Scientist: The starting design is a 90-residue minibinder against a bacterial nucleotidyltransferase domain-containing protein.

The target sequence is: MSNALYQNSETYLKRLLKDRLPTGSRFFLFGSRAQGTAGFAADIDIGIWPQEPLNDTTLSDLQEIIEDSFVPYHVDLVDFSKISNHFKQQSLKKIIPWN

The starting design is: SKEDRKRKAMIKITKKLLKILGKLLKALEKENKKKGTKALKRMVRMVRKAIRIAKYLLKALEKNLEKDIQITYRELLIKAIKRYIAFASQ

Backbone model:
Amino acid sequence: MSNALYQNSETYLKRLLKDRLPTGSRFFLFGSRAQGTAGFAADIDIGIWPQEPLNDTTLSDLQEIIEDSFVPYHVDLVDFSKISNHFKQQSLKKIIPWN
Amino acid sequence: SKEDRKRKAMIKITKKLLKILGKLLKALEKENKKKGTKALKRMVRMVRKAIRIAKYLLKALEKNLEKDIQITYRELLIKAIKRYIAFASQ
């Protein structure tokens, strides 16, 4: 069932981010899945907002771990402290907090 | 039935695709062992993911799981292959 596949993926991703991001980092779902417009195979768009700047390799290391995992969806990790104000404002209109 | 014929045809196509992806993976792994670039390592990961999704699709088709499950894995496989082609073409 596609809902269970997504939920298992979401559970894994929440745990991974909690374990690997610095304490105090916020993370949340955005994009089509947060907006309720996602198709069956939609990407999982995850926003990250750290309290302190992340190390240069933090997101790329996470992306490699996710690519090697069972998660079949494409996952997009976005550091919201580093993106344009326009993209930030559009994305933040609808999010689902994960922590 | 018509749906059974489509499903059986998809099984055959998926098996052929798995053979092609397997040959691609072996070629990429050989090149990665020789050169070890970041791009090659990512290409190997992308093809391994595509193979994993294709195996999920094949199982869903052979067991005739719910249609939405079959559609989901098919769409994920197509997306995985397209992403690999886009990356490899850079």

How does it sit?

Colleague: All structures and binding outcomes here are computed predictions, not measurements. The binder lays helices 2 and 3 against a site made mostly of loops. On helix 2, Arg45 forms salt bridges with the target's Glu64 and Asp68, Lys49 and Arg52 hydrogen-bond to the backbone around target Ser69, and Ile53 rests on target Pro72. On helix 3, Asp68, Ile71 and Thr72 gather around target Phe40, Tyr73 meets target Leu5, and Leu76 lies against the target's Ala41, Pro72 and Tyr73. Farther along, Lys79 and Arg83 reach the target's Asp43 and His74, respectively.

Scientist: What does Arg52Phe do on helix 2?

Colleague: It leaves predicted binding about the same. Arginine's hydrogen bond to the backbone of target Ser69 gives way to ring packing on target Phe70, and binder Arg45 loses its salt bridge to target Asp68. The gain and losses may roughly cancel. The starting design remains the parent sequence, the one each variant is built on and compared with.

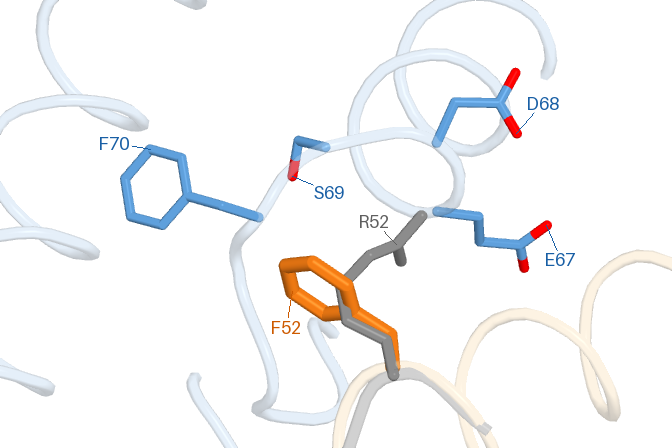
Arg52Phe near target Glu67, Asp68, Ser69 and Phe70, with the old side chain gray, the new one orange and the target's residues blue. These views use one predicted model apiece and draw its polar contacts as dashes; some don't hold up in repeat predictions, and the text doesn't count them.

Scientist: And Thr72Leu with Leu76Tyr, on helix 3?

Colleague: Together they are predicted to weaken binding greatly. In the parent sequence, Thr72 touches target Phe40 and Leu76 nestles against the target's Ala41, Pro72 and Tyr73, but the variant has no reliable placement. Both side chains grow, so crowding is plausible, though either could be responsible.

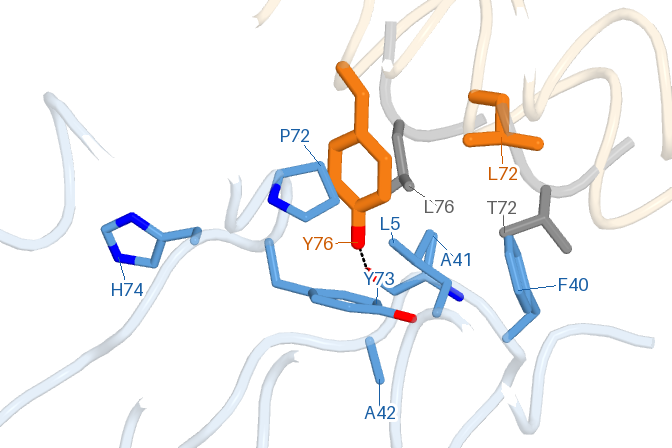
Thr72Leu and Leu76Tyr among target residues including Phe40, Ala41, Pro72 and Tyr73.

Scientist: How does Glu75Leu fare on the same helix?

Colleague: That substitution is computed to be favorable. Glutamate only grazes the target's Phe40 and Ala41, whereas leucine packs against Phe40. A hydrocarbon side chain probably suits this nonpolar patch better than a charge that prefers water. Leu75 joins the parent sequence.

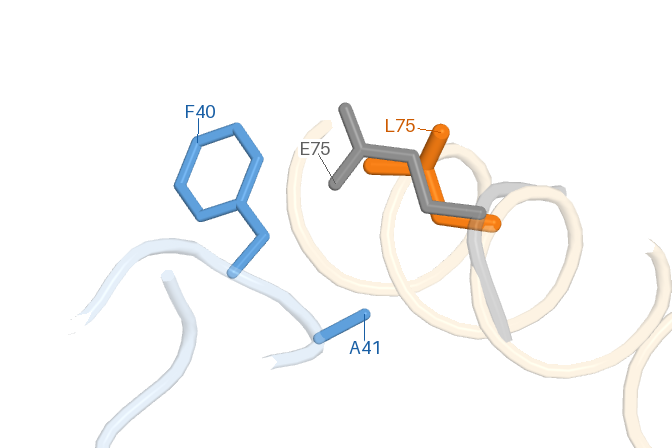
Glu75Leu beside target Phe40 and Ala41.

Scientist: What about its neighbor, with Leu76Phe?

Colleague: This variant is a far poorer predicted binder. Leucine's fit against the target's Ala41, Pro72 and Tyr73 gives way to an uncertain complex. Phenylalanine is also hydrophobic, so I suspect shape: the space may not accommodate a broad, rigid ring.

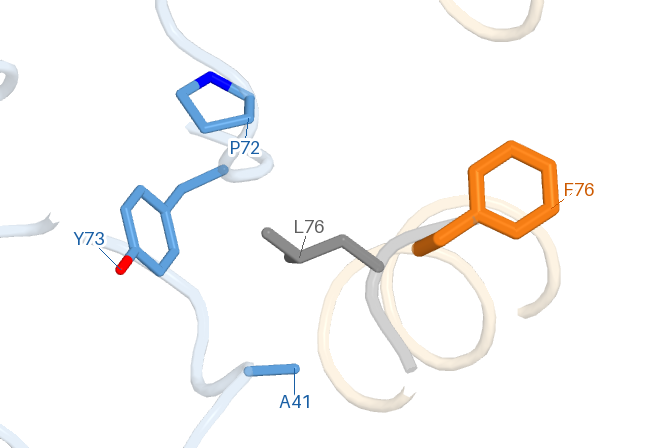
Leu76Phe laid onto the parent sequence's pose, with target Ala41, Pro72 and Tyr73.

Scientist: What happens with Lys49Glu on helix 2?

Colleague: It is predicted to diminish binding. Lysine packs on target Glu67 and hydrogen-bonds to the backbone of the target's Ile66, Glu67, Ser69 and Val71. Glutamate merely brushes target Pro72. Backbone carbonyls tend to be exposed where a helix ends, and lysine can donate hydrogen bonds to them while a carboxylate cannot, which likely explains the loss.

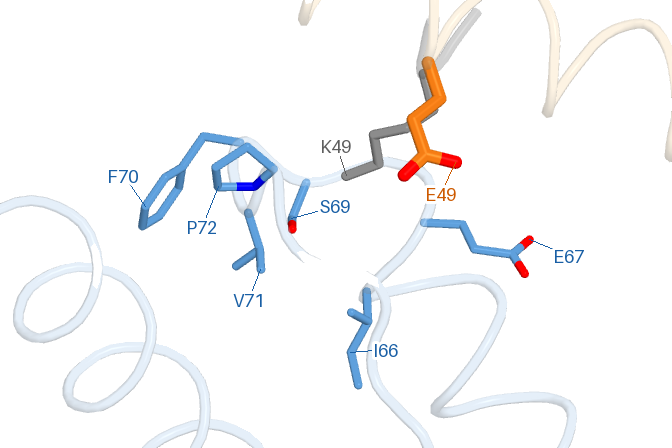
Lys49Glu near target Ile66, Glu67, Ser69, Val71 and Pro72.

Scientist: And the binder's Tyr73Phe, on helix 3?

Colleague: That is computed to be strongly unfavorable. The tyrosine lies against the target's Leu5 and Pro72, yet with phenylalanine the binder finds no dependable position. Only a hydroxyl is removed, and those contacts don't explain so large an effect.

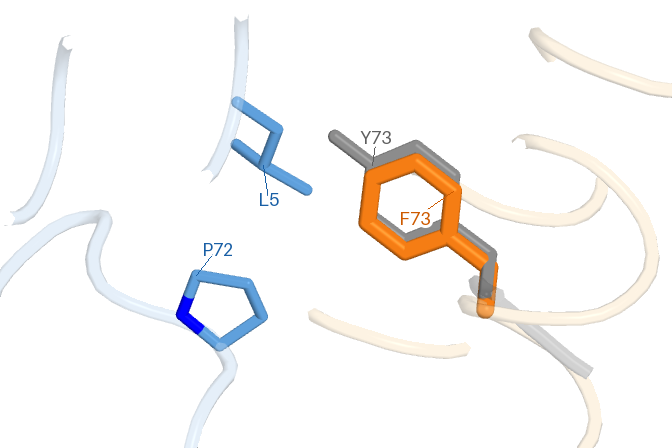
The binder's Tyr73Phe beside target Leu5 and Pro72.

Scientist: What comes of pairing Arg52Tyr with Leu76Tyr?

Colleague: The pair is predicted to diminish binding sharply. In the parent sequence, Arg52 bonds to the backbone of the target's Glu67 and Ser69, and Leu76 has its nonpolar seat by target Pro72. The variant's contacts are too uncertain to describe. The substitutions aren't separated here, although the result fits the idea that binder position 76 tolerates rings poorly.

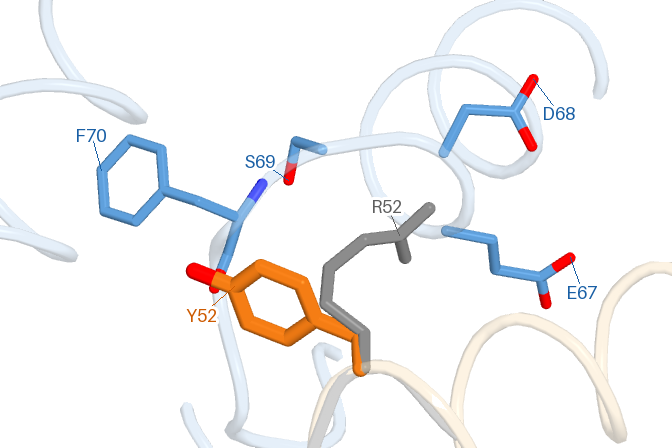
Arg52Tyr laid onto the parent sequence's pose, with target Glu67, Asp68, Ser69 and Phe70.

Scientist: How about Thr72Trp by itself?

Colleague: It makes a much poorer predicted binder. The small threonine sits against the target's Leu5 and Phe40, and no convincing arrangement emerges with tryptophan. Its bulky indole probably needs more room than this spot offers.

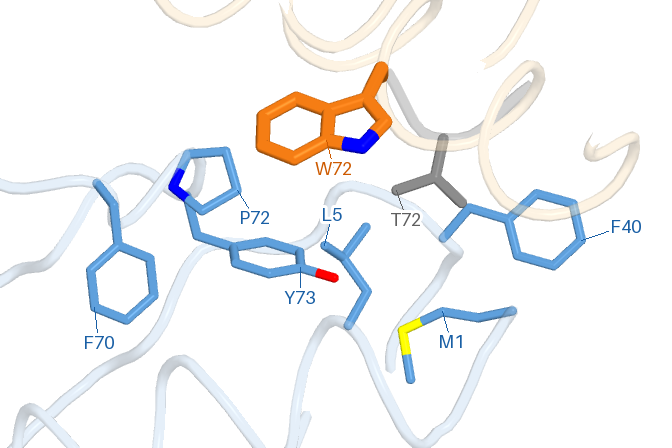
Thr72Trp laid onto the parent sequence's pose, with target residues including Leu5, Phe40, Pro72 and Tyr73.

Scientist: Back at binder position 73, what does Tyr73Leu do?

Colleague: It is predicted to strengthen binding. Tyrosine touches the target's Leu5 and Pro72, while leucine keeps just the Leu5 contact. So neither the ring nor the hydroxyl is required. A branched aliphatic side chain may fit more comfortably against Leu5, though why phenylalanine fares so much worse than tyrosine remains unclear. Leu73 is carried forward with Leu75.

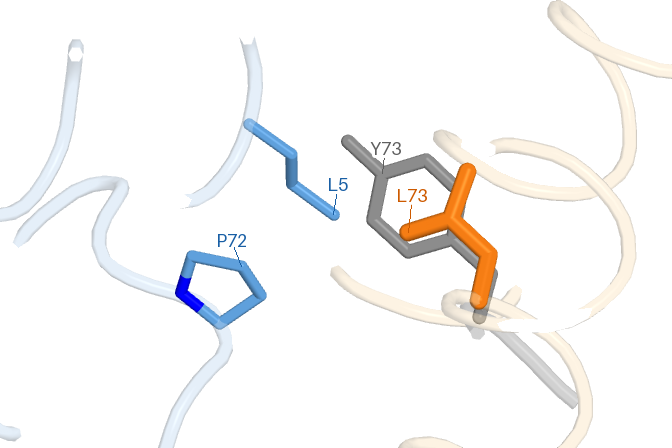
The binder's Tyr73Leu beside target Leu5 and Pro72.

Scientist: And the binder's Asp68Glu, earlier in helix 3?

Colleague: That is computed to be roughly neutral. Both side chains pack on target Phe40, and the longer glutamate also reaches target Asn3 with a hydrogen bond. Binder Leu75 picks up target Ala41 as well. A hydrogen bond that replaces one to water may bring little net gain. The parent sequence stays as it is.

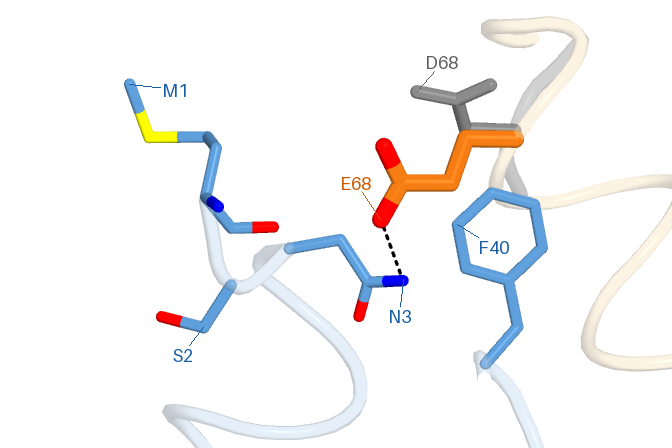
The binder's Asp68Glu with target Met1, Ser2, Asn3 and Phe40.

Scientist: What if Asp68Glu comes with Lys59Phe on helix 2?

Colleague: That combination is predicted to boost binding. Binder Glu68 keeps the contact with target Phe40 and both bonds to and packs on target Asn3. Binder Lys49 gains a salt bridge to target Glu67, and Leu75 again meets target Ala41. Neither lysine nor phenylalanine at binder position 59 touches the target consistently. Since Asp68Glu alone changes little, Phe59 seems to contribute indirectly, perhaps only in this pairing, but the contacts don't show how. Both substitutions enter the parent sequence.

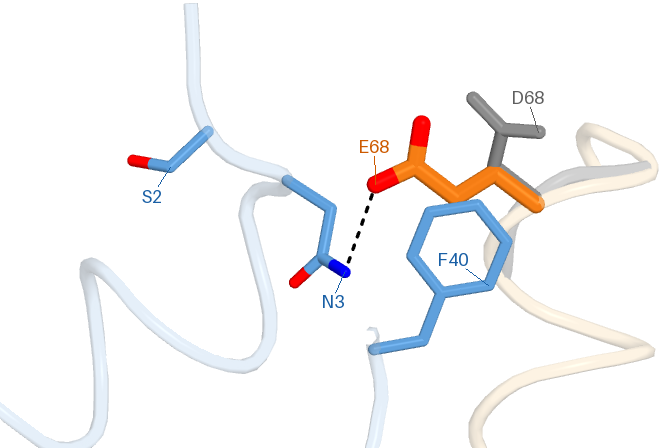
The binder's Asp68Glu with target Ser2, Asn3 and Phe40.

Scientist: How do Ile53Tyr and Ile71Phe do together, one on each helix?

Colleague: They are computed to be highly unfavorable. Binder Ile53 rests on target Pro72 and Ile71 on target Phe40, but with both turned aromatic the binder cannot be placed with confidence. Either ring, or both, may be too bulky.

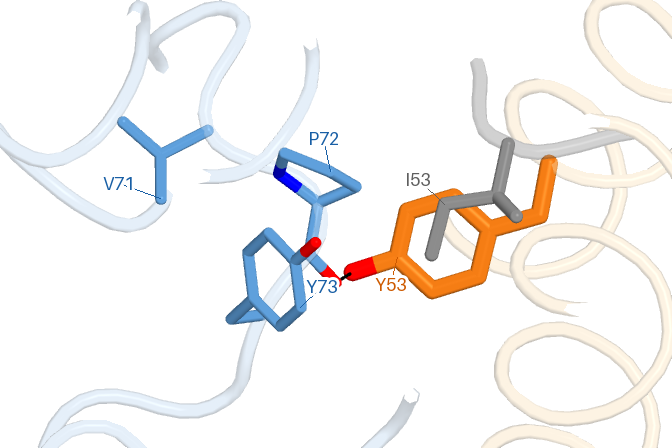
Ile53Tyr near target Val71, Pro72 and Tyr73.

Scientist: What about Leu73Val?

Colleague: Valine is predicted to weaken binding. It hardly reaches target Leu5, against which leucine packs, so it is probably too short. Binder Lys49 also shifts, giving up its salt bridge to target Glu67 and its contacts with target Pro72 and Tyr73 for backbone bonds to the target's Ile66, Glu67 and Ser69.

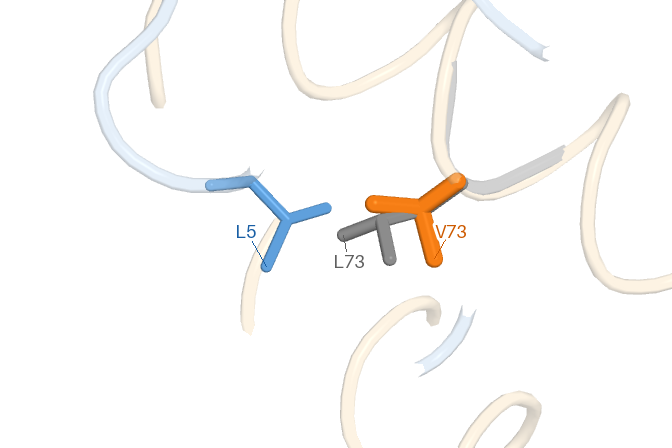
The binder's Leu73Val beside target Leu5.

Scientist: And Arg45Glu on helix 2?

Colleague: The variant is a poorer predicted binder. Arginine packs on the target's Glu64 and Glu67 and forms salt bridges with its Glu64 and Asp68. Glutamate instead puts a negative charge close to Glu64, likely turning attraction into repulsion. Binder Lys49 rearranges just as it does with Leu73Val.

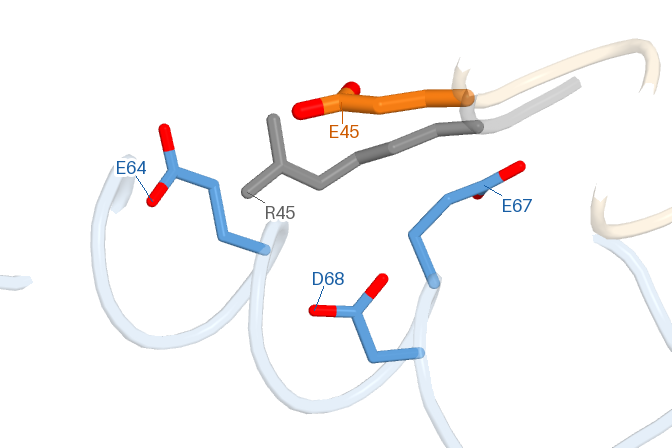
Arg45Glu facing target Glu64, Glu67 and Asp68.

Scientist: What is the outcome for Leu75Met with Leu76Val?

Colleague: This pair is computed to be unfavorable. Methionine keeps leucine's contact with target Ala41 and adds target Phe40, while valine retains all of Leu76's partners. On helix 2, Lys49 gains a backbone bond to target Val71 but loses its salt bridge to target Glu67, and Tyr56 loses its backbone bond to target Phe70 and its packing on target Pro72. The binder may sit differently, but neither substitution can be singled out.

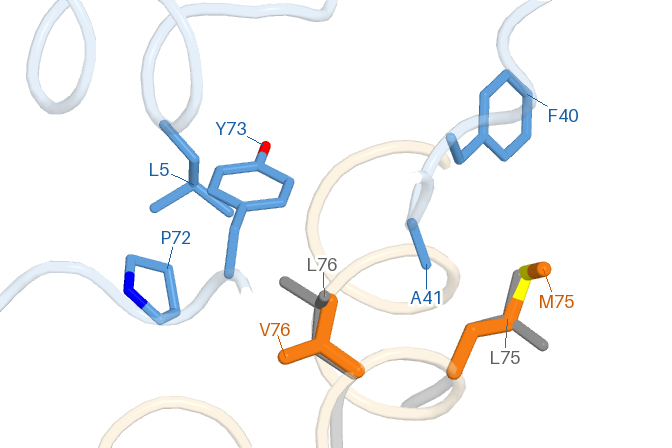
Leu75Met and Leu76Val with target Leu5, Phe40, Ala41, Pro72 and Tyr73.

Scientist: How does Lys79Arg do on helix 3?

Colleague: It is predicted to diminish binding. Arginine makes the same salt bridge to target Asp43 and the same hydrogen bond to the backbone of target Ala41 as lysine, so the local contacts don't explain it. Binder Tyr56 does stop packing on target Phe70, which may mean the larger charged group nudges the binder.

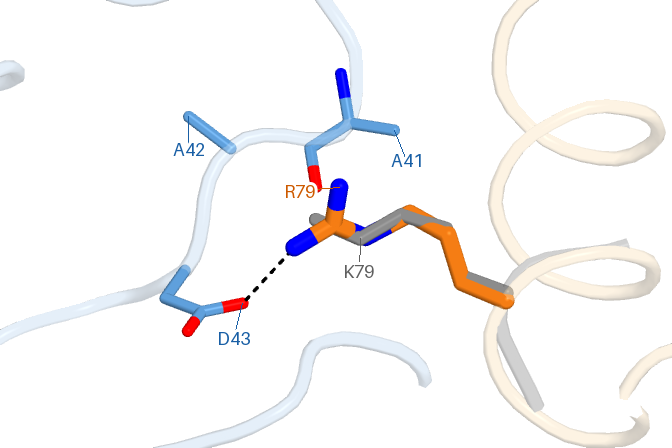
Lys79Arg near target Ala41, Ala42 and Asp43.

Scientist: And Arg52Ser with Lys79Pro?

Colleague: Together they are predicted to weaken binding severely. In the parent sequence, Arg52 packs on target Asp68 and bonds to the backbone of target Glu67 and Ser69, while Lys79 holds target Ala41 and Asp43. The variant has no trustworthy pose. Serine is short, and proline both removes a charge and tends to break helices, so either could contribute.

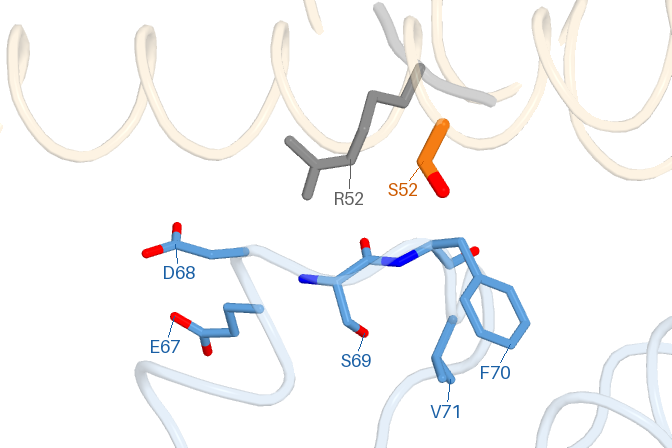
Arg52Ser near target Glu67, Asp68, Ser69, Phe70 and Val71.

Scientist: Which design comes out best overall?

Colleague: The one carrying Lys59Phe, Asp68Glu, Tyr73Leu and Glu75Leu. It is a far better predicted binder than the starting design, and its interface is modelled with confidence.

Its sequence is: SKEDRKRKAMIKITKKLLKILGKLLKALEKENKKKGTKALKRMVRMVRKAIRIAKYLLFALEKNLEKEIQITLRLLLIKAIKRYIAFASQ

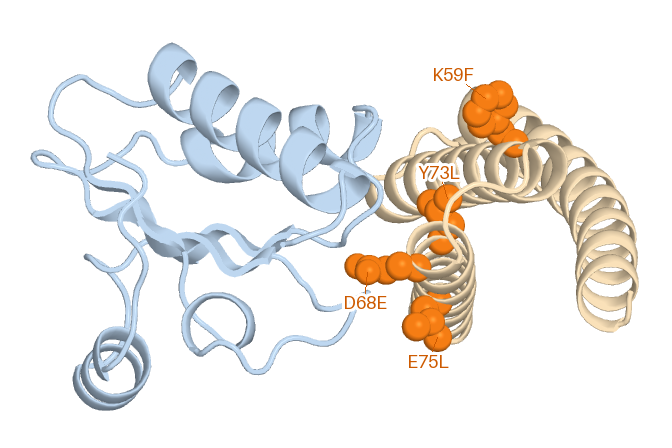
The whole final complex, with the target pale blue, the binder pale orange and the side chains that differ from the start as orange spheres.

Scientist: So what does this target want from a binder?

Colleague: The predictions favor a closely fitted nonpolar center with positive charges on its flanks. On helix 3, that means leucine at 73 against target Leu5, at 75 by the target's Phe40 and Ala41, and at 76 against the target's Ala41, Pro72 and Tyr73, with a small residue such as threonine at 72. Binder Ile53 and Ile71 complete the packing, and Tyr56 lies on the target's Phe70 and Pro72.

On the flanks, they favor binder Arg45 facing the target's acidic helix, Lys49 donating to the neighboring backbone, and lysine over arginine at 79 for target Asp43. Binder Arg52 and Arg83 add hydrogen bonds, though phenylalanine at 52 does about as well in the starting design and 83 is never varied. Binder Glu68, reaching target Asn3, is favored in company with Phe59.

In the binder, they argue against glutamate at 45 or 49, tryptophan at 72, phenylalanine or valine at 73, and aromatic rings at 76. Rings at 53 and 71 together also fare badly, and a helical proline at 79 is suspect. At the center of this site, fit appears to matter more than added hydrophobic bulk.